The target was a muconolactone Delta-isomerase family protein from Actinomycetes.

Target sequence: MEFLVRLETQLPATMSPAERNALLERESAQGRELRRDGVIKAIWRLPGRLANVGIWTVDGAEALHSALASLPAWPWMTVTVTTLAAHPLMSDETQQSSPGARPPAEVPQKSACRILPGQSACCDSR

Starting nanobody, numbered sequentially along the chain: EVQLVESGGGLVQAGGSLRLSCVASGITISDHLLAWYRQPPGNERDWVATIFGDETDYADSVKGRFTVSRDNAKNTLYLQMNSLEPEDTATYYCWDYDLGIWGQGTLVTVSS

In silico complex, binder last:
Amino acid sequence: MEFLVRLETQLPATMSPAERNALLERESAQGRELRRDGVIKAIWRLPGRLANVGIWTVDGAEALHSALASLPAWPWMTVTVTTLAAHPLMSDETQQSSPGARPPAEVPQKSACRILPGQSACCDSR
Amino acid sequence: EVQLVESGGGLVQAGGSLRLSCVASGITISDHLLAWYRQPPGNERDWVATIFGDETDYADSVKGRFTVSRDNAKNTLYLQMNSLEPEDTATYYCWDYDLGIWGQGTLVTVSS
């Protein structure tokens, strides 16, 4: 499932600068881990504040909560979550040409792959 | 790819000054939370200074002697180090909170 997640961190004024930076170091490392694991699919900074908005991909609300709670700064975060569903306009056709997309190869369903009587598929090309 | 590269380290006598630079390539860091850390020989890495927007913070051991700043036009983070002491001897690293990445470090040696 995909979730639109906005989070903002407000650390208490009583936290010393050294404690704050140690926490931020651990927070950053955990963020990279969530990114590497595919939990954070996309992320944008909100300029001028310690905040971001992102697309989180997890297996439901409990998994989302666990992923958010794994962030060291979790006790000081304000989090807004919006559940997303696939939109038909994104899935209906050929993939748009992302930058760097190749021209369509001529990959005719060609003679190298023939269906014979009594067989269900021709090229198990894959 | 995205990199942070420190420079400006070297040998300096106590009471001297150095300015370290950290140049970012592959991304604009103008609105990032950035920090300097240092690792003395044989010891753990210590936080030195942080800059975020116009706000700066410093470790107690360097307050009044070190100044962190940023030049957005050059995509560069600076550390001005004045009144250097032998205890400031370390490899200095820049760190980007948003990317979670470190530079390769620049060695500062302060002789007595």

Every structure and binding outcome here was predicted from models of the complex, and none was measured.

The first mutant carried G100H in the binder's CDR3, where Gly100 had made a backbone hydrogen bond to the target's Ser28. Its predicted affinity was higher than that of the starting design. His100 lay against the target's helical residues Glu25, Ser28, Ala29 and Arg32, hydrogen bonding to Ser28 and the Ala29 backbone. Elsewhere, the binder's Tyr37 gained a hydrogen bond to the backbone of target Asn21. The imidazole ring probably filled space that glycine left empty while suiting its polar surroundings. This mutant became the running best.

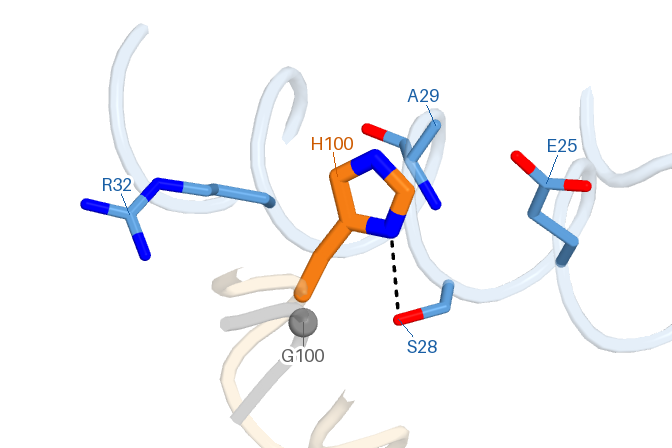
G100H, with the old residue in gray, the new side chain in orange, and target Glu25, Ser28, Ala29 and Arg32 in blue. These views use one predicted model apiece and draw its polar contacts as dashes; some don't hold up in repeat predictions, and the text doesn't count them.

Y97W enlarged a CDR3 tyrosine that rested on the target's Leu24, Glu27, Ser28 and Leu50 and hydrogen bonded to Ser28 through its backbone. The mutation was predicted to impair binding severely. No reliable complex emerged, perhaps because an indole was too bulky for a site fitted to tyrosine.

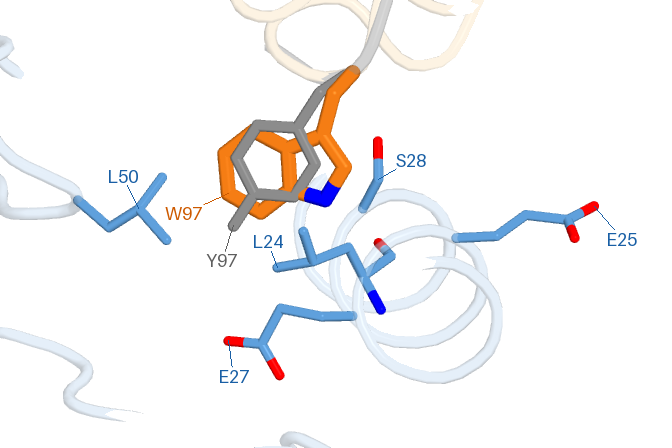
Y97W laid onto the earlier pose, with target Leu24, Glu27, Ser28 and Leu50.

Y97L put a smaller, aliphatic side chain at the same site between the target's Leu24 and Leu50. With it, the binder was predicted to hold the target far less firmly than the running best did. Its placement was again uncertain, suggesting that hydrophobicity could not substitute for tyrosine's shape and reach.

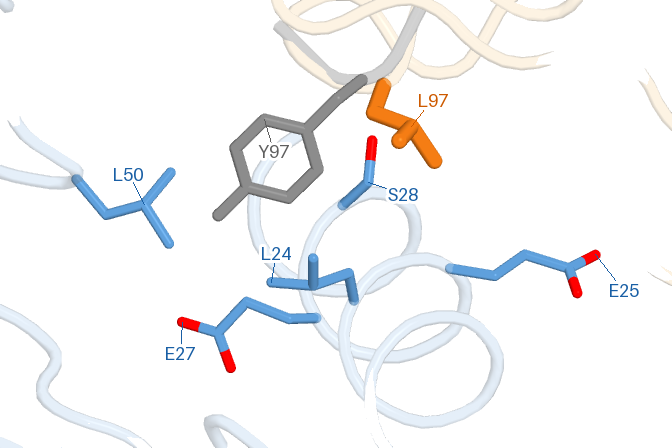
Y97L laid onto the earlier pose, with target Leu24, Glu27, Ser28 and Leu50.

W95R replaced the CDR3 tryptophan that covered the target's Leu24, Glu25 and Ser28. The short version: likely much worse binding. The model could not settle on an arrangement. Although arginine might have paired with Glu25, this stretch of helix seemed to favor a broad, mostly nonpolar ring.

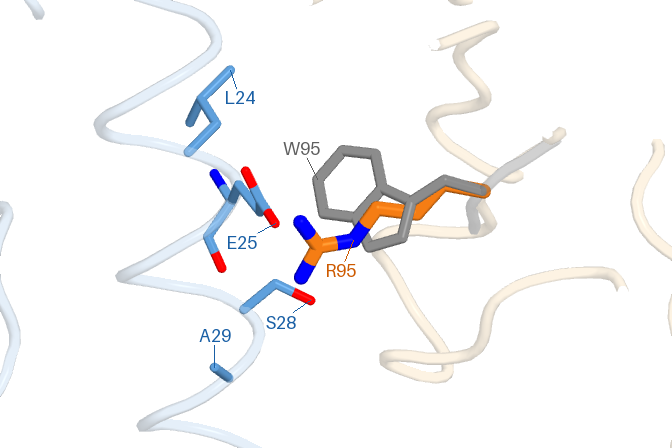
W95R laid onto the earlier pose, with target Leu24, Glu25, Ser28 and Ala29.

Y58V in CDR2 came with D96S in CDR3, at residues that only grazed the target's Pro17 and Ser28, respectively. Predicted affinity was far below the running best. No dependable pose was found, and such faint contacts did not explain the loss.

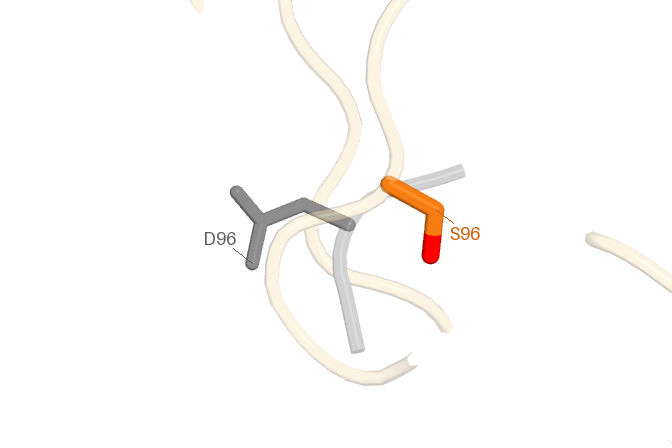
D96S, with no target residue close enough to be drawn.

D98N and L99F changed CDR3 neighbors. Asp98 had formed a salt bridge with Arg45 on a target strand, and the Leu99 backbone had hydrogen bonded to the target's Arg32. The pair was expected to impair binding greatly. The complex was poorly defined, and either the lost charge or the added ring could have been responsible.

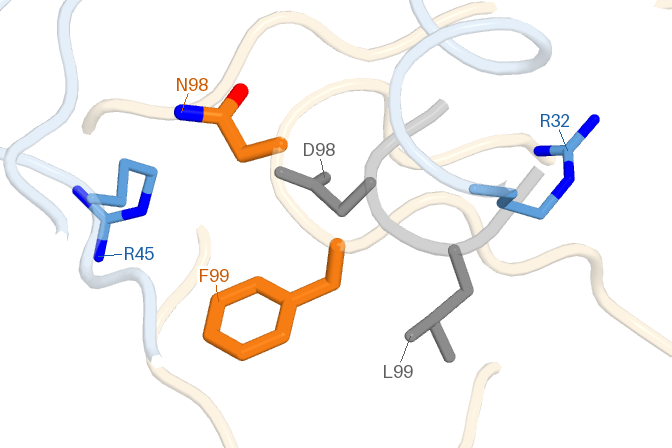
D98N and L99F, with target Arg32 and Arg45.

L99D placed an acid at the position whose backbone bonded to the target's Arg32. In the prediction, the binder held the target much less firmly. No trustworthy pose appeared, so a nearby arginine was evidently no guarantee that a negative charge would help.

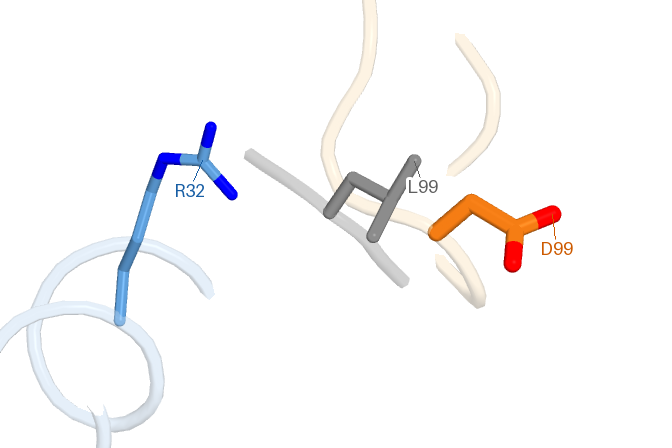
L99D, with target Arg32.

Y97F removed the hydroxyl from the ring beside the target's Leu24 and Leu50, while L99I moved a side-chain branch next to the backbone that bonded to Arg32. In short, binding was likely far worse. The binder could not be placed with confidence. Both mutations looked conservative, but either might have unsettled CDR3.

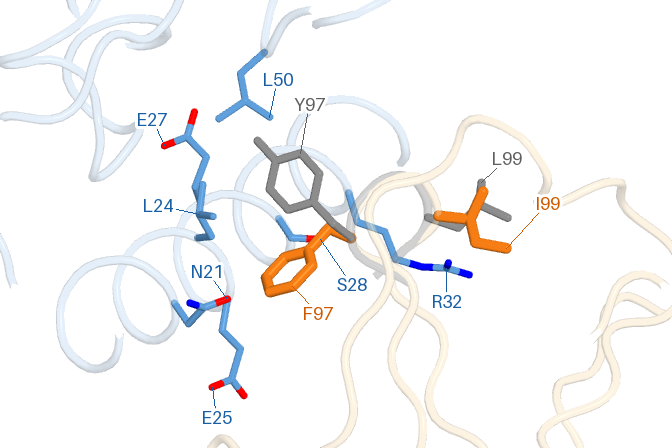
Y97F and L99I laid onto the earlier pose, with target residues including Leu24, Ser28, Arg32 and Leu50.

L33P in CDR1 was paired with Y58R in CDR2. In the running best, Leu33 brushed the target's Leu24 and Leu50, and Tyr58 brushed Pro17. This mutant had much lower predicted affinity. Its binding mode was unresolved. Proline might have distorted the binder's backbone, though the arginine could not be cleared of blame.

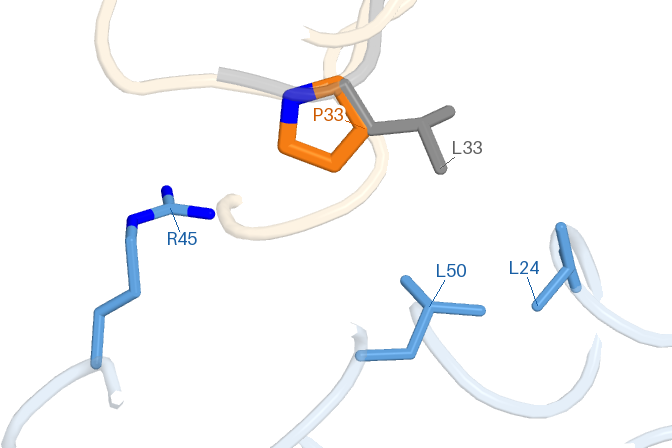
L33P laid onto the earlier pose, with target Leu24, Arg45 and Leu50.

L99H offered a polar ring in place of the leucine whose backbone bonded to the target's Arg32. It was predicted to impair binding. His99 made only glancing contact with Arg32, and the hydrogen bond was gone, possibly because the ring shifted the loop.

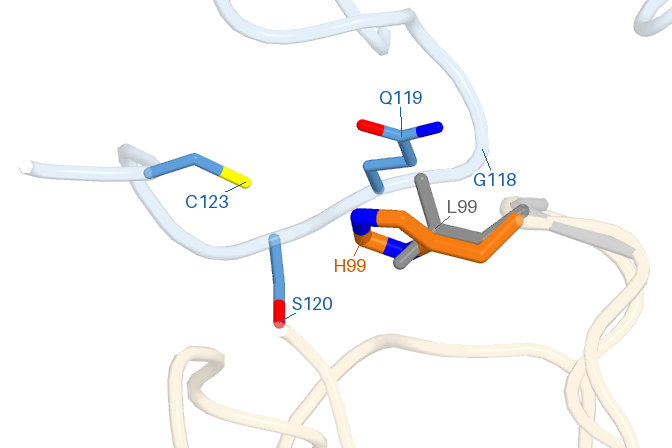
L99H, with the old binder laid onto the new pose and target Gly118, Gln119, Ser120 and Cys123 drawn.

D31Q removed a CDR1 acid that was salt bridged to the target's Arg45, and F52Q removed a CDR2 ring lying against the target's Arg49 and Leu50. With both, the modelled binder held the target less firmly. Gln31 found no lasting partner, and Gln52 merely skimmed the target's Arg20. Losing the charge pair, the nonpolar cover or both plausibly accounted for the decline.

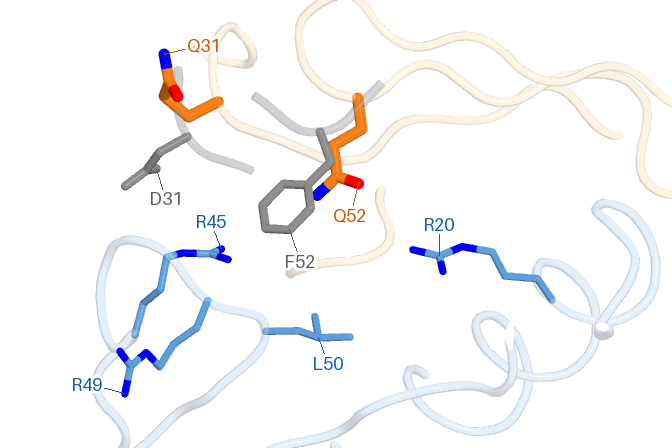
D31Q and F52Q, with target Arg20, Arg45, Arg49 and Leu50.

Y97F returned alongside H100S, altering both CDR3 rings that met the target's helix around Ser28. The short version for this pair: likely far worse binding. No convincing complex formed in the model. Serine lacked histidine's reach, but Y97F was never tested alone, so the importance of the tyrosine hydroxyl stayed uncertain.

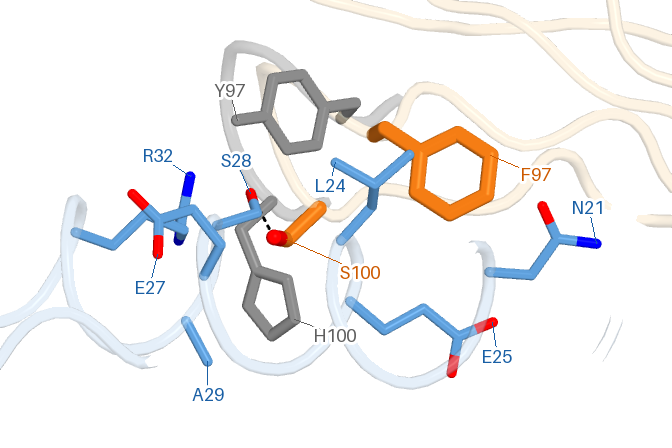
Y97F and H100S, with target residues including Leu24, Ser28, Ala29 and Arg32.

L33N made a light contact with the target's Leu24 and Leu50 polar, and D98E lengthened the acid paired with Arg45. Computed affinity fell far below the running best. The pose was unreliable. The charge was preserved, so a misplaced carboxylate or an amide beside the leucines might have been at fault.

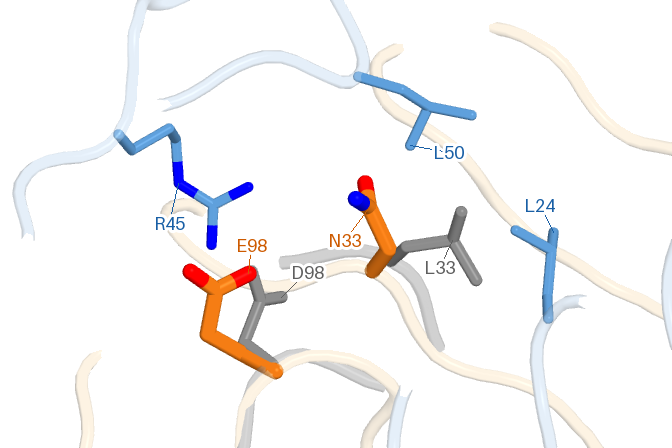
L33N and D98E laid onto the earlier pose, with target Leu24, Arg45 and Leu50.

D57E extended a CDR2 acid that sat against the target's Pro17, while Y97R replaced the ring spanning Leu24 and Leu50. Together they were predicted to impair binding heavily. The model gave no firm placement. This fitted the other substitutions of the binder's Tyr97, although D57E could have contributed.

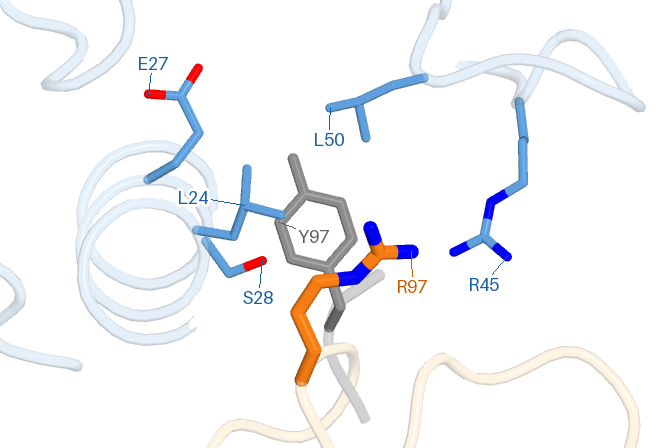
Y97R, with target Leu24, Glu27, Ser28, Arg45 and Leu50.

G53V and D57S both fell in CDR2, where Gly53 had no persistent target contact and Asp57 leaned on the target's Pro17. With these mutations, the binder was predicted to hold the target more firmly. Val53 reached Gly48 in a target loop, Ser57 kept only a light touch on Pro17, and the binder's Tyr37 lost its bond to Asn21. Glycine leaves room for close approach, which may have suited valine, but neither mutation was tested separately. Both joined G100H in the running best.

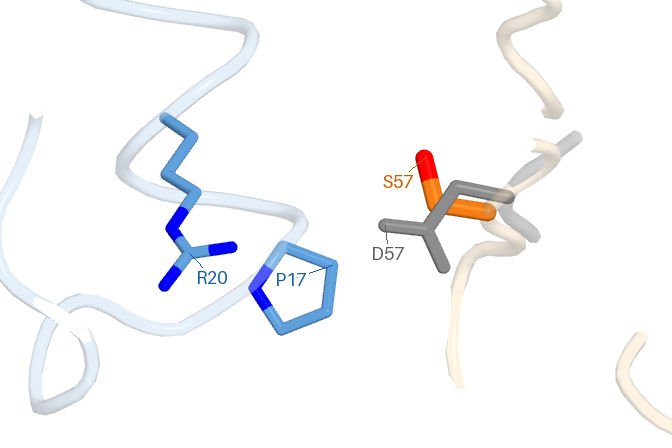
D57S, with target Pro17 and Arg20.

V53I enlarged the side chain touching the target's Gly48, and L99Q changed the residue whose backbone bonded to Arg32. In brief, binding was likely worse. Ile53 still met Gly48, but Gln99 lost the hydrogen bond. The binder's His100 regained a bond to the Ala29 backbone while losing contact with Glu25. The resemblance to L99H suggested a disturbed CDR3, without ruling out a cost from isoleucine.

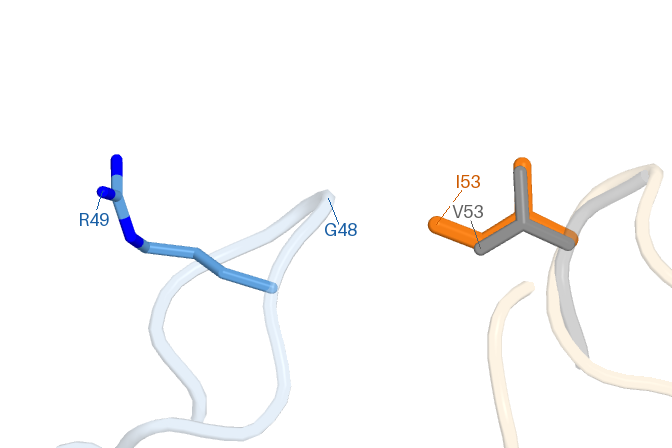
V53I, with target Gly48 and Arg49.

L99G removed the leucine side chain altogether from the position bonded to the target's Arg32. Predicted affinity was higher than that of the running best. Gly99 kept the backbone hydrogen bond. Elsewhere, the binder's Asp31 gained contact with the target's Pro47, its His32 hydrogen bonded to Arg45, and its Phe52 reached Gly48. Position 99 apparently worked through its backbone, and glycine may have let the loop settle in a way that the other replacements did not. The mutation was kept.

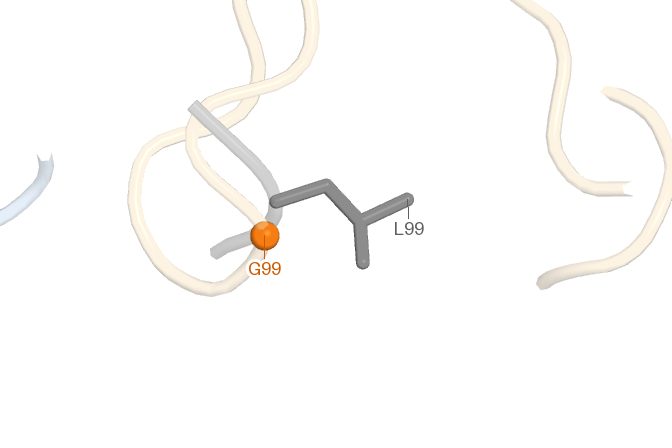
L99G, with no target residue close enough to be drawn.

That mutant was the overall best. It carried G53V, D57S, L99G and G100H, and was predicted to bind far better than the starting design, with a confidently modelled interface.

Final sequence: EVQLVESGGGLVQAGGSLRLSCVASGITISDHLLAWYRQPPGNERDWVATIFVDETSYADSVKGRFTVSRDNAKNTLYLQMNSLEPEDTATYYCWDYDGHIWGQGTLVTVSS

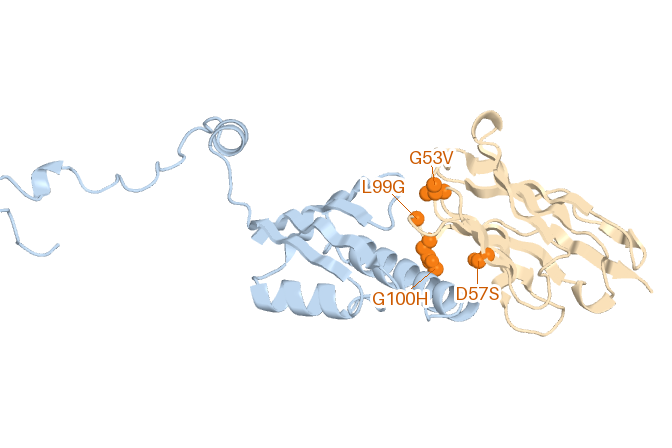
The final complex, with the target in pale blue, the binder in pale orange, and side chains that differ from the start as orange spheres.

The predictions favored a binder that covered the target's helix from Leu24 to Arg32 with rings: tryptophan at position 95, tyrosine at 97 and histidine at 100. They preferred glycine at 99, with its backbone bonded to Arg32. The target's Arg45 was served by aspartates at binder positions 31 and 98, helped by His32, although neither acid was mutated alone. The target's loop from Gly48 to Leu50 suited nonpolar cover from Phe52 and Val53, the latter favored together with serine at 57. The binder's Trp47 and Thr50 hydrogen bonded to the target's Asn21, and its Trp102 rested on Glu25, but these positions went untested.

The predictions argued against replacing Trp95 or Tyr97, putting charged or bulky polar side chains at 99, or assuming that a conservative swap or a lightly touching position was safe to change. The favored designs left the aromatic core and the acids near Arg45 intact and adjusted the residues around them.